# Stepwise changes to a minibinder against Kurthia stage 0 sporulation protein M

The target is stage 0 sporulation protein M from Kurthia, or possibly one domain of it.

Target sequence: MYTTKIVKDEMEITTIVDQAEVAFGENLSGTVYIEGCEDEAKIDFIQLEVVRKDRITGDEKTLLKHDIQMVGNVKSKQAEMIVFEIVPDDRWMEEPTTSELILRTSLQLFGEEIMRAEDNFVYNNQ

Starting minibinder: EEERRRRKDDLEELKLEFLVIMSRHLKEAIRRNPRDAPEVKARFDKLFRKFRDARDGGDIPAAEEVLRELVEAAREVLRQ

The predicted pose of the binder on its target:
Amino acid sequence: MYTTKIVKDEMEITTIVDQAEVAFGENLSGTVYIEGCEDEAKIDFIQLEVVRKDRITGDEKTLLKHDIQMVGNVKSKQAEMIVFEIVPDDRWMEEPTTSELILRTSLQLFGEEIMRAEDNFVYNNQ
Amino acid sequence: EEERRRRKDDLEELKLEFLVIMSRHLKEAIRRNPRDAPEVKARFDKLFRKFRDARDGGDIPAAEEVLRELVEAAREVLRQ
Repeated sequence: MYTTKIVKDEMEITTIVDQAEVAFGENLSGTVYIEGCEDEAKIDFIQLEVVRKDRITGDEKTLLKHDIQMVGNVKSKQAEMIVFEIVPDDRWMEEPTTSELILRTSLQLFGEEIMRAEDNFVYNNQ
Repeated sequence: EEERRRRKDDLEELKLEFLVIMSRHLKEAIRRNPRDAPEVKARFDKLFRKFRDARDGGDIPAAEEVLRELVEAAREVLRQ
């Protein structure tokens, strides 16, 4: 289990992954936790990406994008917890010795540069 | 000064533990009883606000007590 965090102004976005080692056929699952957002209209999108990265060259290939849908307004004194499940596909097993899998959280605020936080996870660790 | 920094680190670690417990058990509640999930979420949100109040006051024992309340509430959810 791991967490990554994006901090912008008073806002914190924490991505929590239930298990960093995902068994074959099981979903990559977790929760995105949003705190301190006073104006949700400022958020363009929050997105999770599954990325395969070559260990030597650093070349990246995005395998999947998963949008985080906010179910209600995030308010200054409240937090929002959004559960996610990402279904694996065959590409998660490609190039297992030369590449690694990354779950990346991206935050885009209107009029600002995109912010990212990421960490590795393992799929099909038999 | 260093004690203030250490206290902040301890409280941040407690916050992460709190979030992990909430995340894990809210997901289990959704899986078991999807219709009850909004009520479970509301219970956990209330407990988190209580935790946050204790954290903002720097009251580590109070924050730890709220974490224990969360664990008990989570056990109740699993017994359903």

All structures and outcomes here are predictions, obtained by evaluating computer-built interfaces, and none has been measured.

## Step 1: M22G

M22G, in the binder's first helix, is predicted to be harmless. The model cannot place the binder reliably with either methionine or glycine here, so there are no contacts to compare. The starting design remains the incumbent.

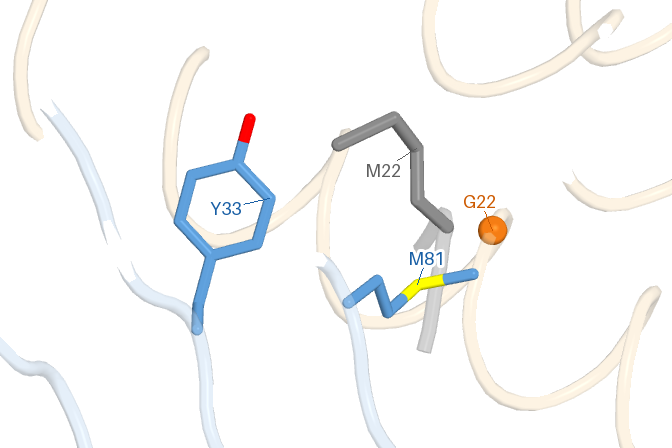
M22G near target Tyr33 and Met81, with the old side chain in gray, the new one in orange and target residues in blue. Throughout, dashed lines are the polar contacts of just the one model drawn; only those that persist from model to model count as bonds in the text.

## Step 2: L26M

One turn along the helix, L26M is predicted to be tolerated, with no gain. One hydrophobic side chain replaces another, and the binder's placement stays uncertain. Leu26 is retained.

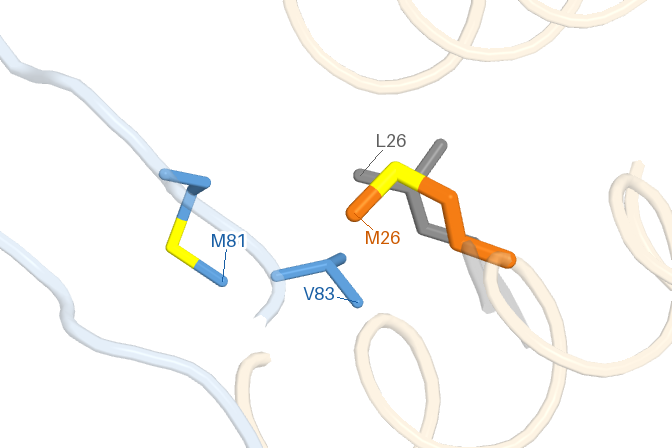
L26M, shown with target Met81 and Val83.

## Step 3: R52I

The change R52I, in the second helix, is also predicted to be harmless. Trading a positive charge for a branched hydrocarbon still yields no convincing docking, so the result says little about what this position would need in a settled complex. The incumbent stands.

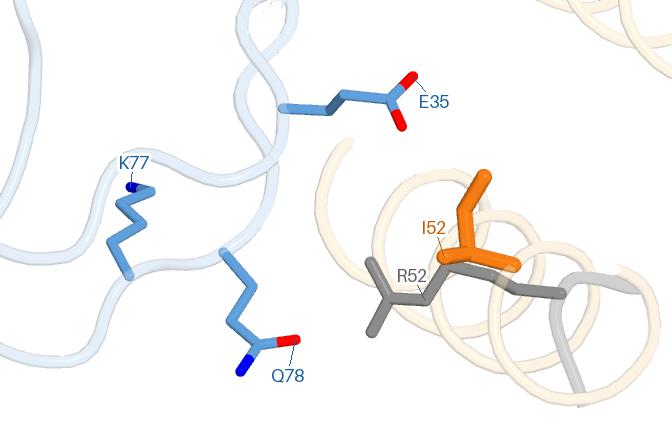
R52I, with target Glu35, Lys77 and Gln78.

## Step 4: D45L

D45L is predicted to be helpful and gives a new incumbent. With aspartate at this second-helix position the binder has no dependable orientation; with leucine it settles, and the new side chain rests against target Ala79 and Met81. These nonpolar strand residues probably suit leucine because it can cover them without the cost of stripping water from a carboxylate.

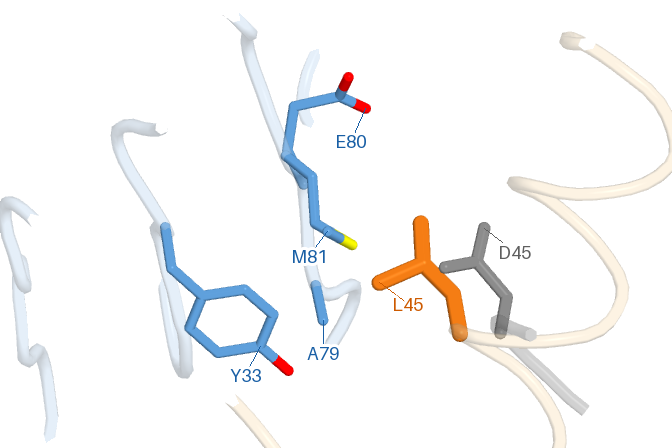
D45L beside target Tyr33, Ala79, Glu80 and Met81.

## Step 5: L16A

Shortening a first-helix side chain with L16A is predicted to be harmful. Binder Leu16 only grazes target Thr3, and alanine makes an equally faint contact with target Met1. So small a difference does not explain the loss, and Leu16 stays.

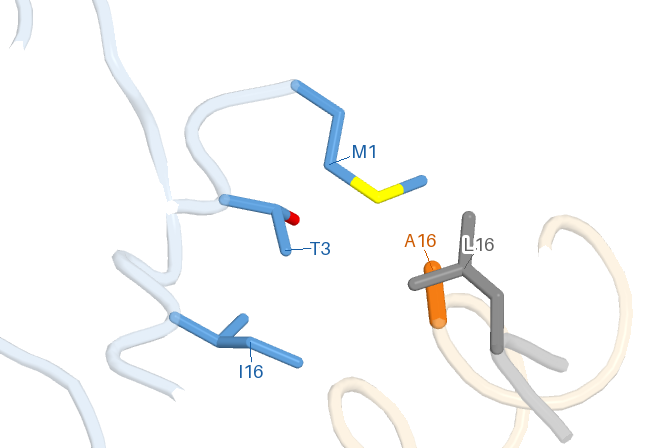
L16A and target Met1, Thr3 and Ile16.

## Step 6: L19T

The prediction for L19T is that it is damaging. Leu19, on the first helix, lies against the ring of target Tyr33, whereas with threonine the binder no longer docks convincingly. Threonine is shorter, more polar and less comfortable in a helix, any of which could undermine that contact. The change is dropped.

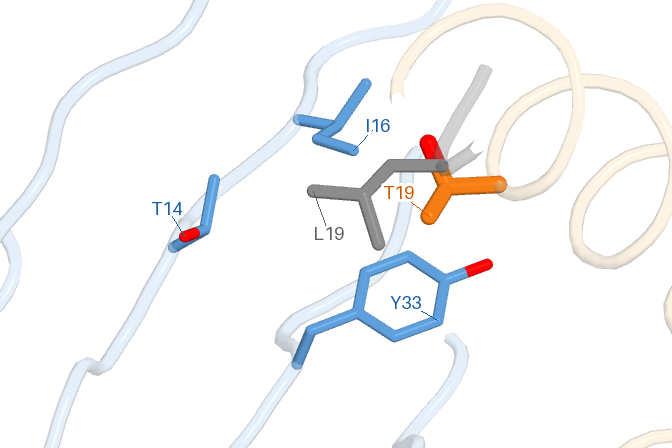
L19T, drawn with target Thr14, Ile16 and Tyr33.

## Step 7: K41H

In the second helix, K41H is predicted to be harmful. Binder Lys41 forms a salt bridge with target Glu80, packs against target Met81 and hydrogen-bonds to its backbone. With histidine the whole placement becomes uncertain, perhaps because a short, rigid ring cannot present a donor to that backbone as a flexible chain can. The incumbent keeps its lysine.

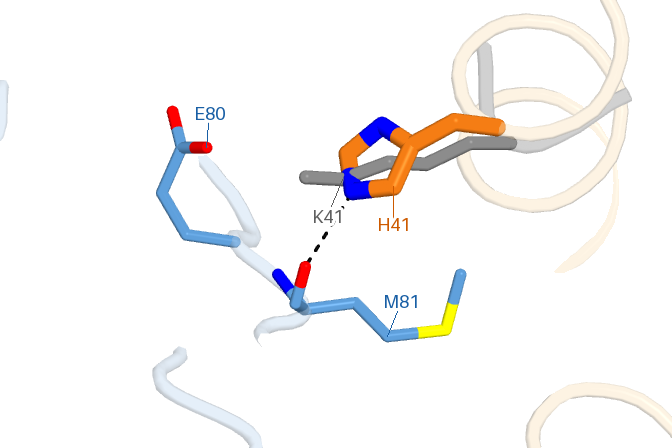
K41H next to target Glu80 and Met81.

## Step 8: R49D

Reversing a charge with R49D is predicted to be advantageous, and the change joins the incumbent. Arg49, on the second helix, has no lasting contact with the target, while aspartate just brushes target Gln78 and Ala79. That is too little to account for the gain. A negative charge may sit more easily near the target loop carrying Lys75 and Lys77, though no salt bridge appears.

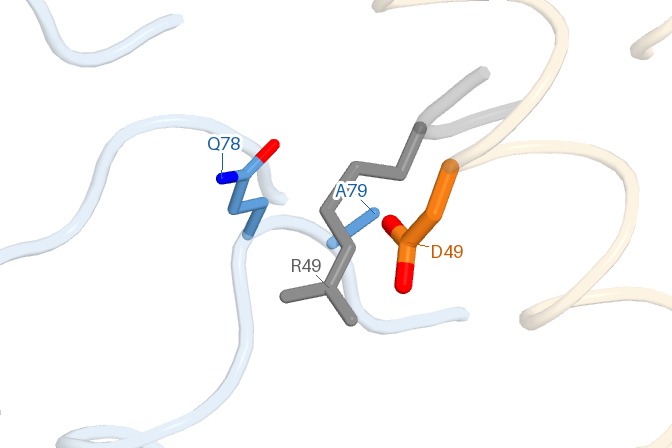
R49D, with target Gln78 and Ala79.

## Step 9: D53E

The conservative change D53E is predicted to be helpful and is carried forward. Neither side chain touches the target consistently, so the contacts offer no explanation. Glutamate generally favors helices more than aspartate does, and it may steady the binder's second helix.

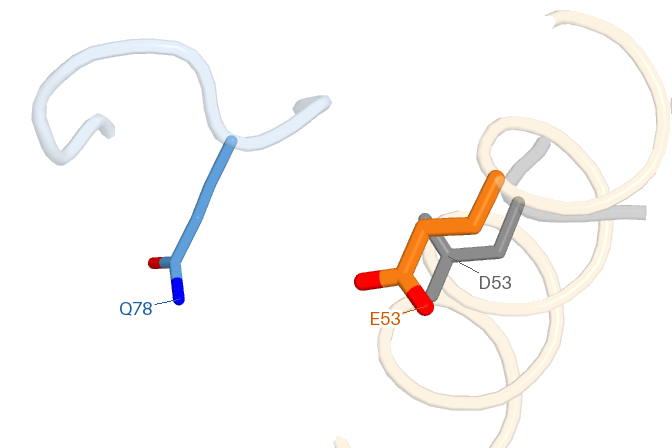
D53E and target Gln78.

## Step 10: F48K

F48K is predicted to be very damaging. Phe48, on the second helix, packs against target Ala79; lysine gives this up and forms a salt bridge with target Glu35.

The first helix feels the change too. Binder Lys27 loses its packing and backbone hydrogen bond with target Gly30 and touches target Ser29 instead, while binder Lys15 is no longer close to the like charge of target Lys5. Apparently the better charge pairing cannot repay the loss of an aromatic ring that helps seat the binder. Phe48 is kept.

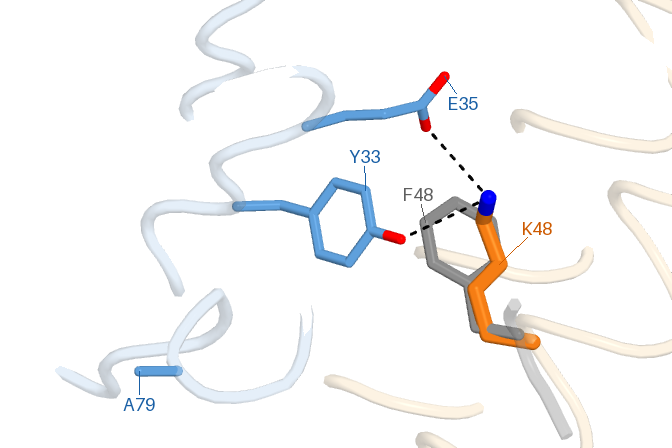
F48K among target Tyr33, Glu35 and Ala79.

## Step 11: K41R

Although it preserves the charge, K41R is predicted to be harmful. Arginine reproduces lysine's salt bridge with target Glu80, along with its packing and backbone hydrogen bond at target Met81. The contacts therefore leave the loss unexplained, though the bulkier guanidinium group may fit less well. The incumbent is unchanged.

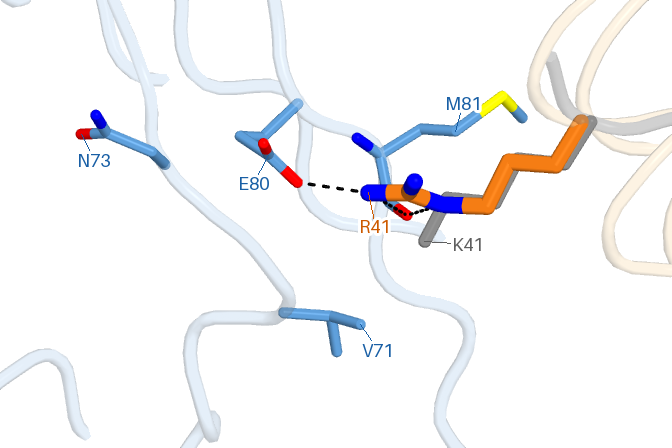
K41R, shown with target Val71, Asn73, Glu80 and Met81.

## Step 12: L26E

Introducing an acid with L26E is predicted to be severely harmful, and it is not kept. In the docked incumbent, Leu26 covers target Met81 and Val83, but glutamate touches only Val83. Along the same helix, binder Leu19 loses its packing on target Thr14 and its backbone hydrogen bond to target Tyr33, and binder Met22 also comes away from Tyr33. Binder Phe48 picks up a contact with that ring.

A carboxylate on this nonpolar patch probably unseats the first helix. The methionine tolerated in step 2 was still hydrophobic, although it was tried before the binder had settled.

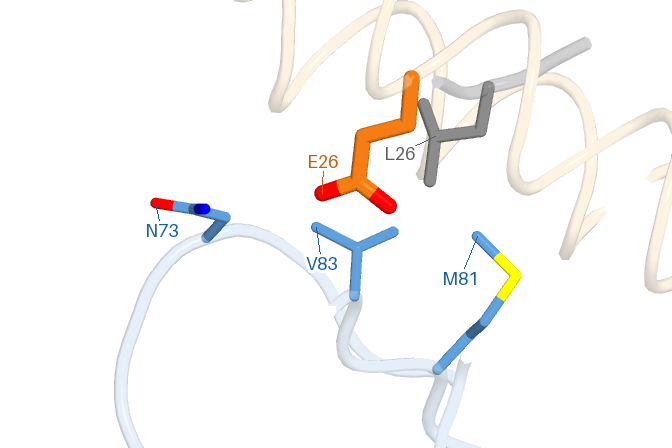
L26E near target Asn73, Met81 and Val83.

## Step 13: I30W

I30W, farther along the first helix, is predicted to be strongly damaging. Ile30 packs against target Val83, yet the much larger tryptophan finds no stable contact with the target. The indole ring likely cannot fit where isoleucine does, so the extra hydrophobic surface buys nothing. Ile30 remains.

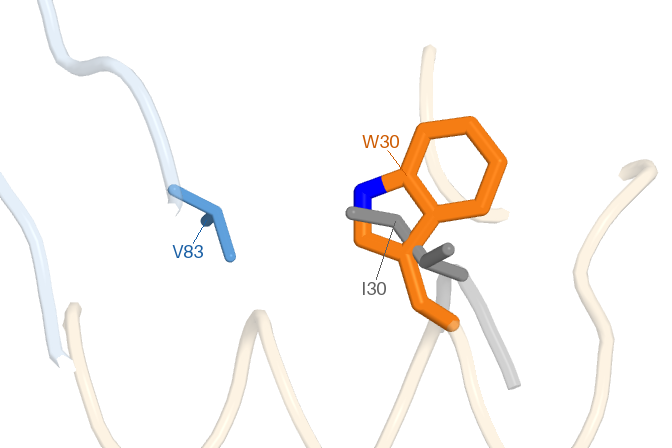
I30W and target Val83.

## Step 14: L19I

Even the isomeric change L19I is predicted to be harmful. Binder Leu19 now packs against target Thr14, Ile16 and Tyr33, and its backbone hydrogen-bonds to Tyr33. Isoleucine keeps all of this except the contact with Thr14. Like the threonine of step 6, it branches right next to the backbone, which suggests that leucine's shape and reach matter as well as its hydrophobicity. Leucine stays.

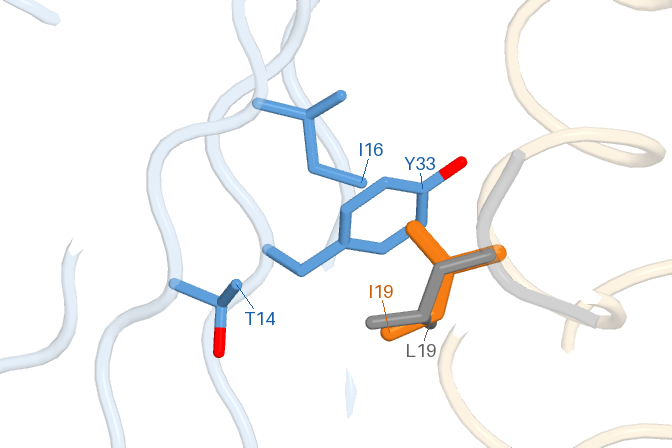
L19I against target Thr14, Ile16 and Tyr33.

## Step 15: E12S

Removing a first-helix charge with E12S is predicted to be damaging. Binder Glu12 forms a salt bridge with target Lys5, and the short, neutral serine makes no persistent contact. The lost ion pair is the likely cause, particularly as binder Lys15 places another positive charge near Lys5. The incumbent retains its glutamate.

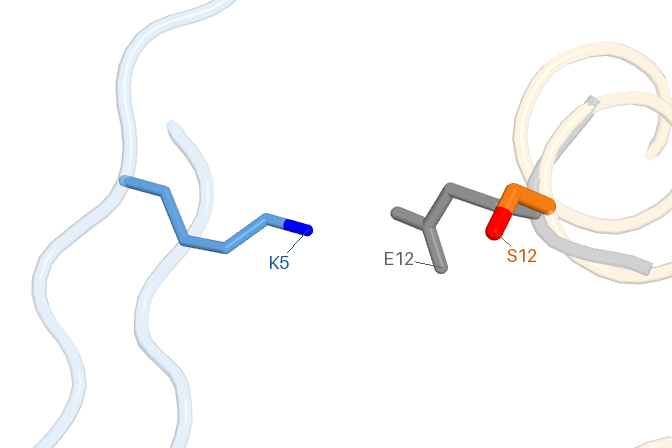
E12S, with target Lys5.

## Step 16: K41Q

K41Q is predicted to be advantageous and enters the incumbent. Glutamine gives up the salt bridge with target Glu80 but preserves the packing and backbone hydrogen bond at target Met81. It adds hydrogen bonds to target Asn73 and the backbone of target Val74, and packs against Val74 as well.

Neighboring residues also engage this loop. Binder Leu45 reaches target Lys75, and binder Asp49 hydrogen-bonds to target Ser76 and the backbone of target Lys77, a backbone contact that binder Arg52 loses. Taken with histidine and arginine, this suggests that the site prefers a slim, flexible side chain that can both donate and accept hydrogen bonds, with no need for a positive charge.

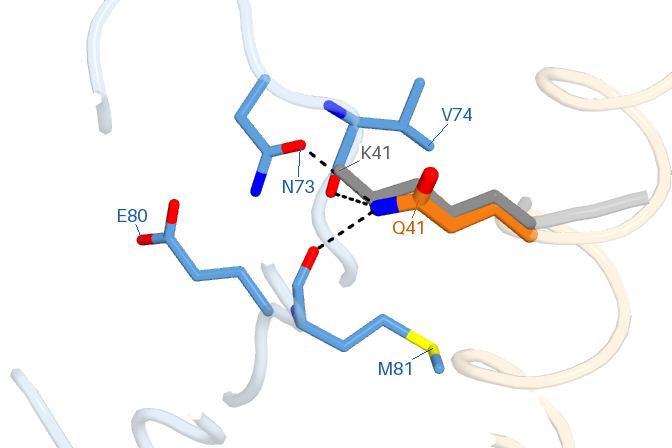
K41Q, drawn with target Asn73, Val74, Glu80 and Met81.

## Step 17: K15R

On the first helix, K15R is predicted to be helpful, and the incumbent takes it up. Both lysine and arginine form salt bridges with target Glu12 and Glu35, and both lie near the like charge of target Lys5. Arginine adds a hydrogen bond to target Thr14, plausibly because its broad guanidinium group can serve several partners at once. On the other helix, the backbone of binder Asp49 gains a hydrogen bond to target Gln78.

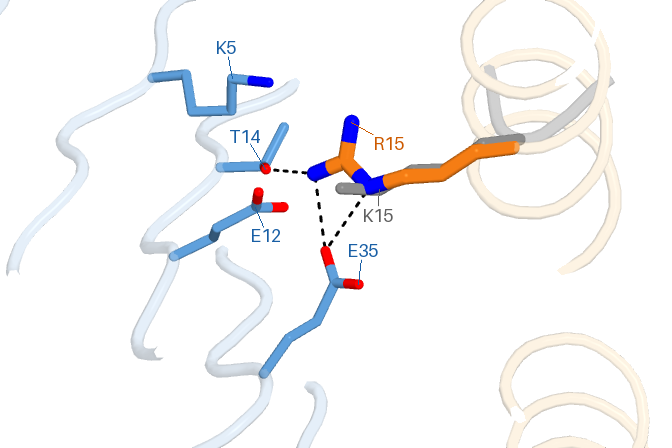
K15R among target Lys5, Glu12, Thr14 and Glu35.

## Step 18: R52M

R52M is predicted to be harmful and is not adopted. Binder Arg52 forms a salt bridge with target Glu35, and both hydrogen-bonds to and packs against target Gln78. Methionine keeps only the packing. Binder Phe48 and Asp49 gain contacts with target Gln78 and Lys77 respectively, but binder Leu45 loses target Glu80, and Asp49 loses its new backbone hydrogen bond.

Arginine's polar tip seems to matter once the binder is docked. That would explain why isoleucine made no difference in step 3, when there was no settled interface to disturb.

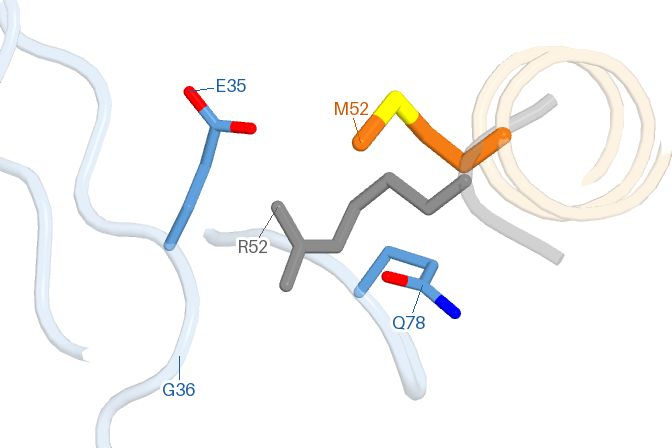
R52M beside target Glu35, Gly36 and Gln78.

## The final design and what the target favors

The best design overall is the incumbent from step 17, carrying K15R, K41Q, D45L, R49D and D53E. It is predicted to be far better than the start, and its interface is modelled with confidence.

Final sequence: EEERRRRKDDLEELRLEFLVIMSRHLKEAIRRNPRDAPEVQARFLKLFDKFREARDGGDIPAAEEVLRELVEAAREVLRQ

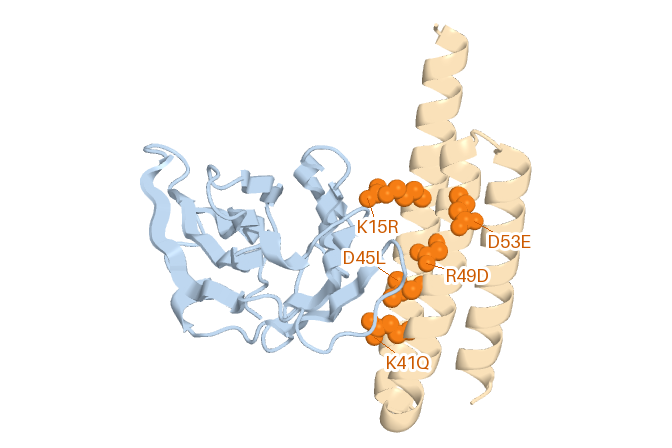
The whole final complex, with the target in pale blue, the binder in pale orange and the side chains that differ from the start as orange spheres.

The predictions favor a hydrophobic center laid across the target's strands. Binder Leu19 covers target Thr14, Ile16 and Tyr33, while binder Leu26 and Leu45 meet target Met81, and Leu45 and Phe48 meet target Ala79. Binder Met22 also lies on Tyr33 and Met81, though it was changed only before the binder docked.

Around this center, they favor well-matched polar groups. On the first helix, that means an acid at position 12 for target Lys5 and arginine at 15 for target Glu12, Thr14 and Glu35. On the second, it means glutamine at 41 and aspartate at 49 to hydrogen-bond along the target loop from Asn73 to Gln78, and arginine at 52 for target Glu35 and Gln78. Leu16, Ile30 and Glu53 are also preferred, although none has a clear target contact in the final model.

The predictions argue against charges at binder positions 26, 45 and 48, a bulky ring at 30, branching next to the backbone at 19, and histidine or arginine at 41. Above all, they disfavor giving up central hydrophobic packing, even in return for a salt bridge.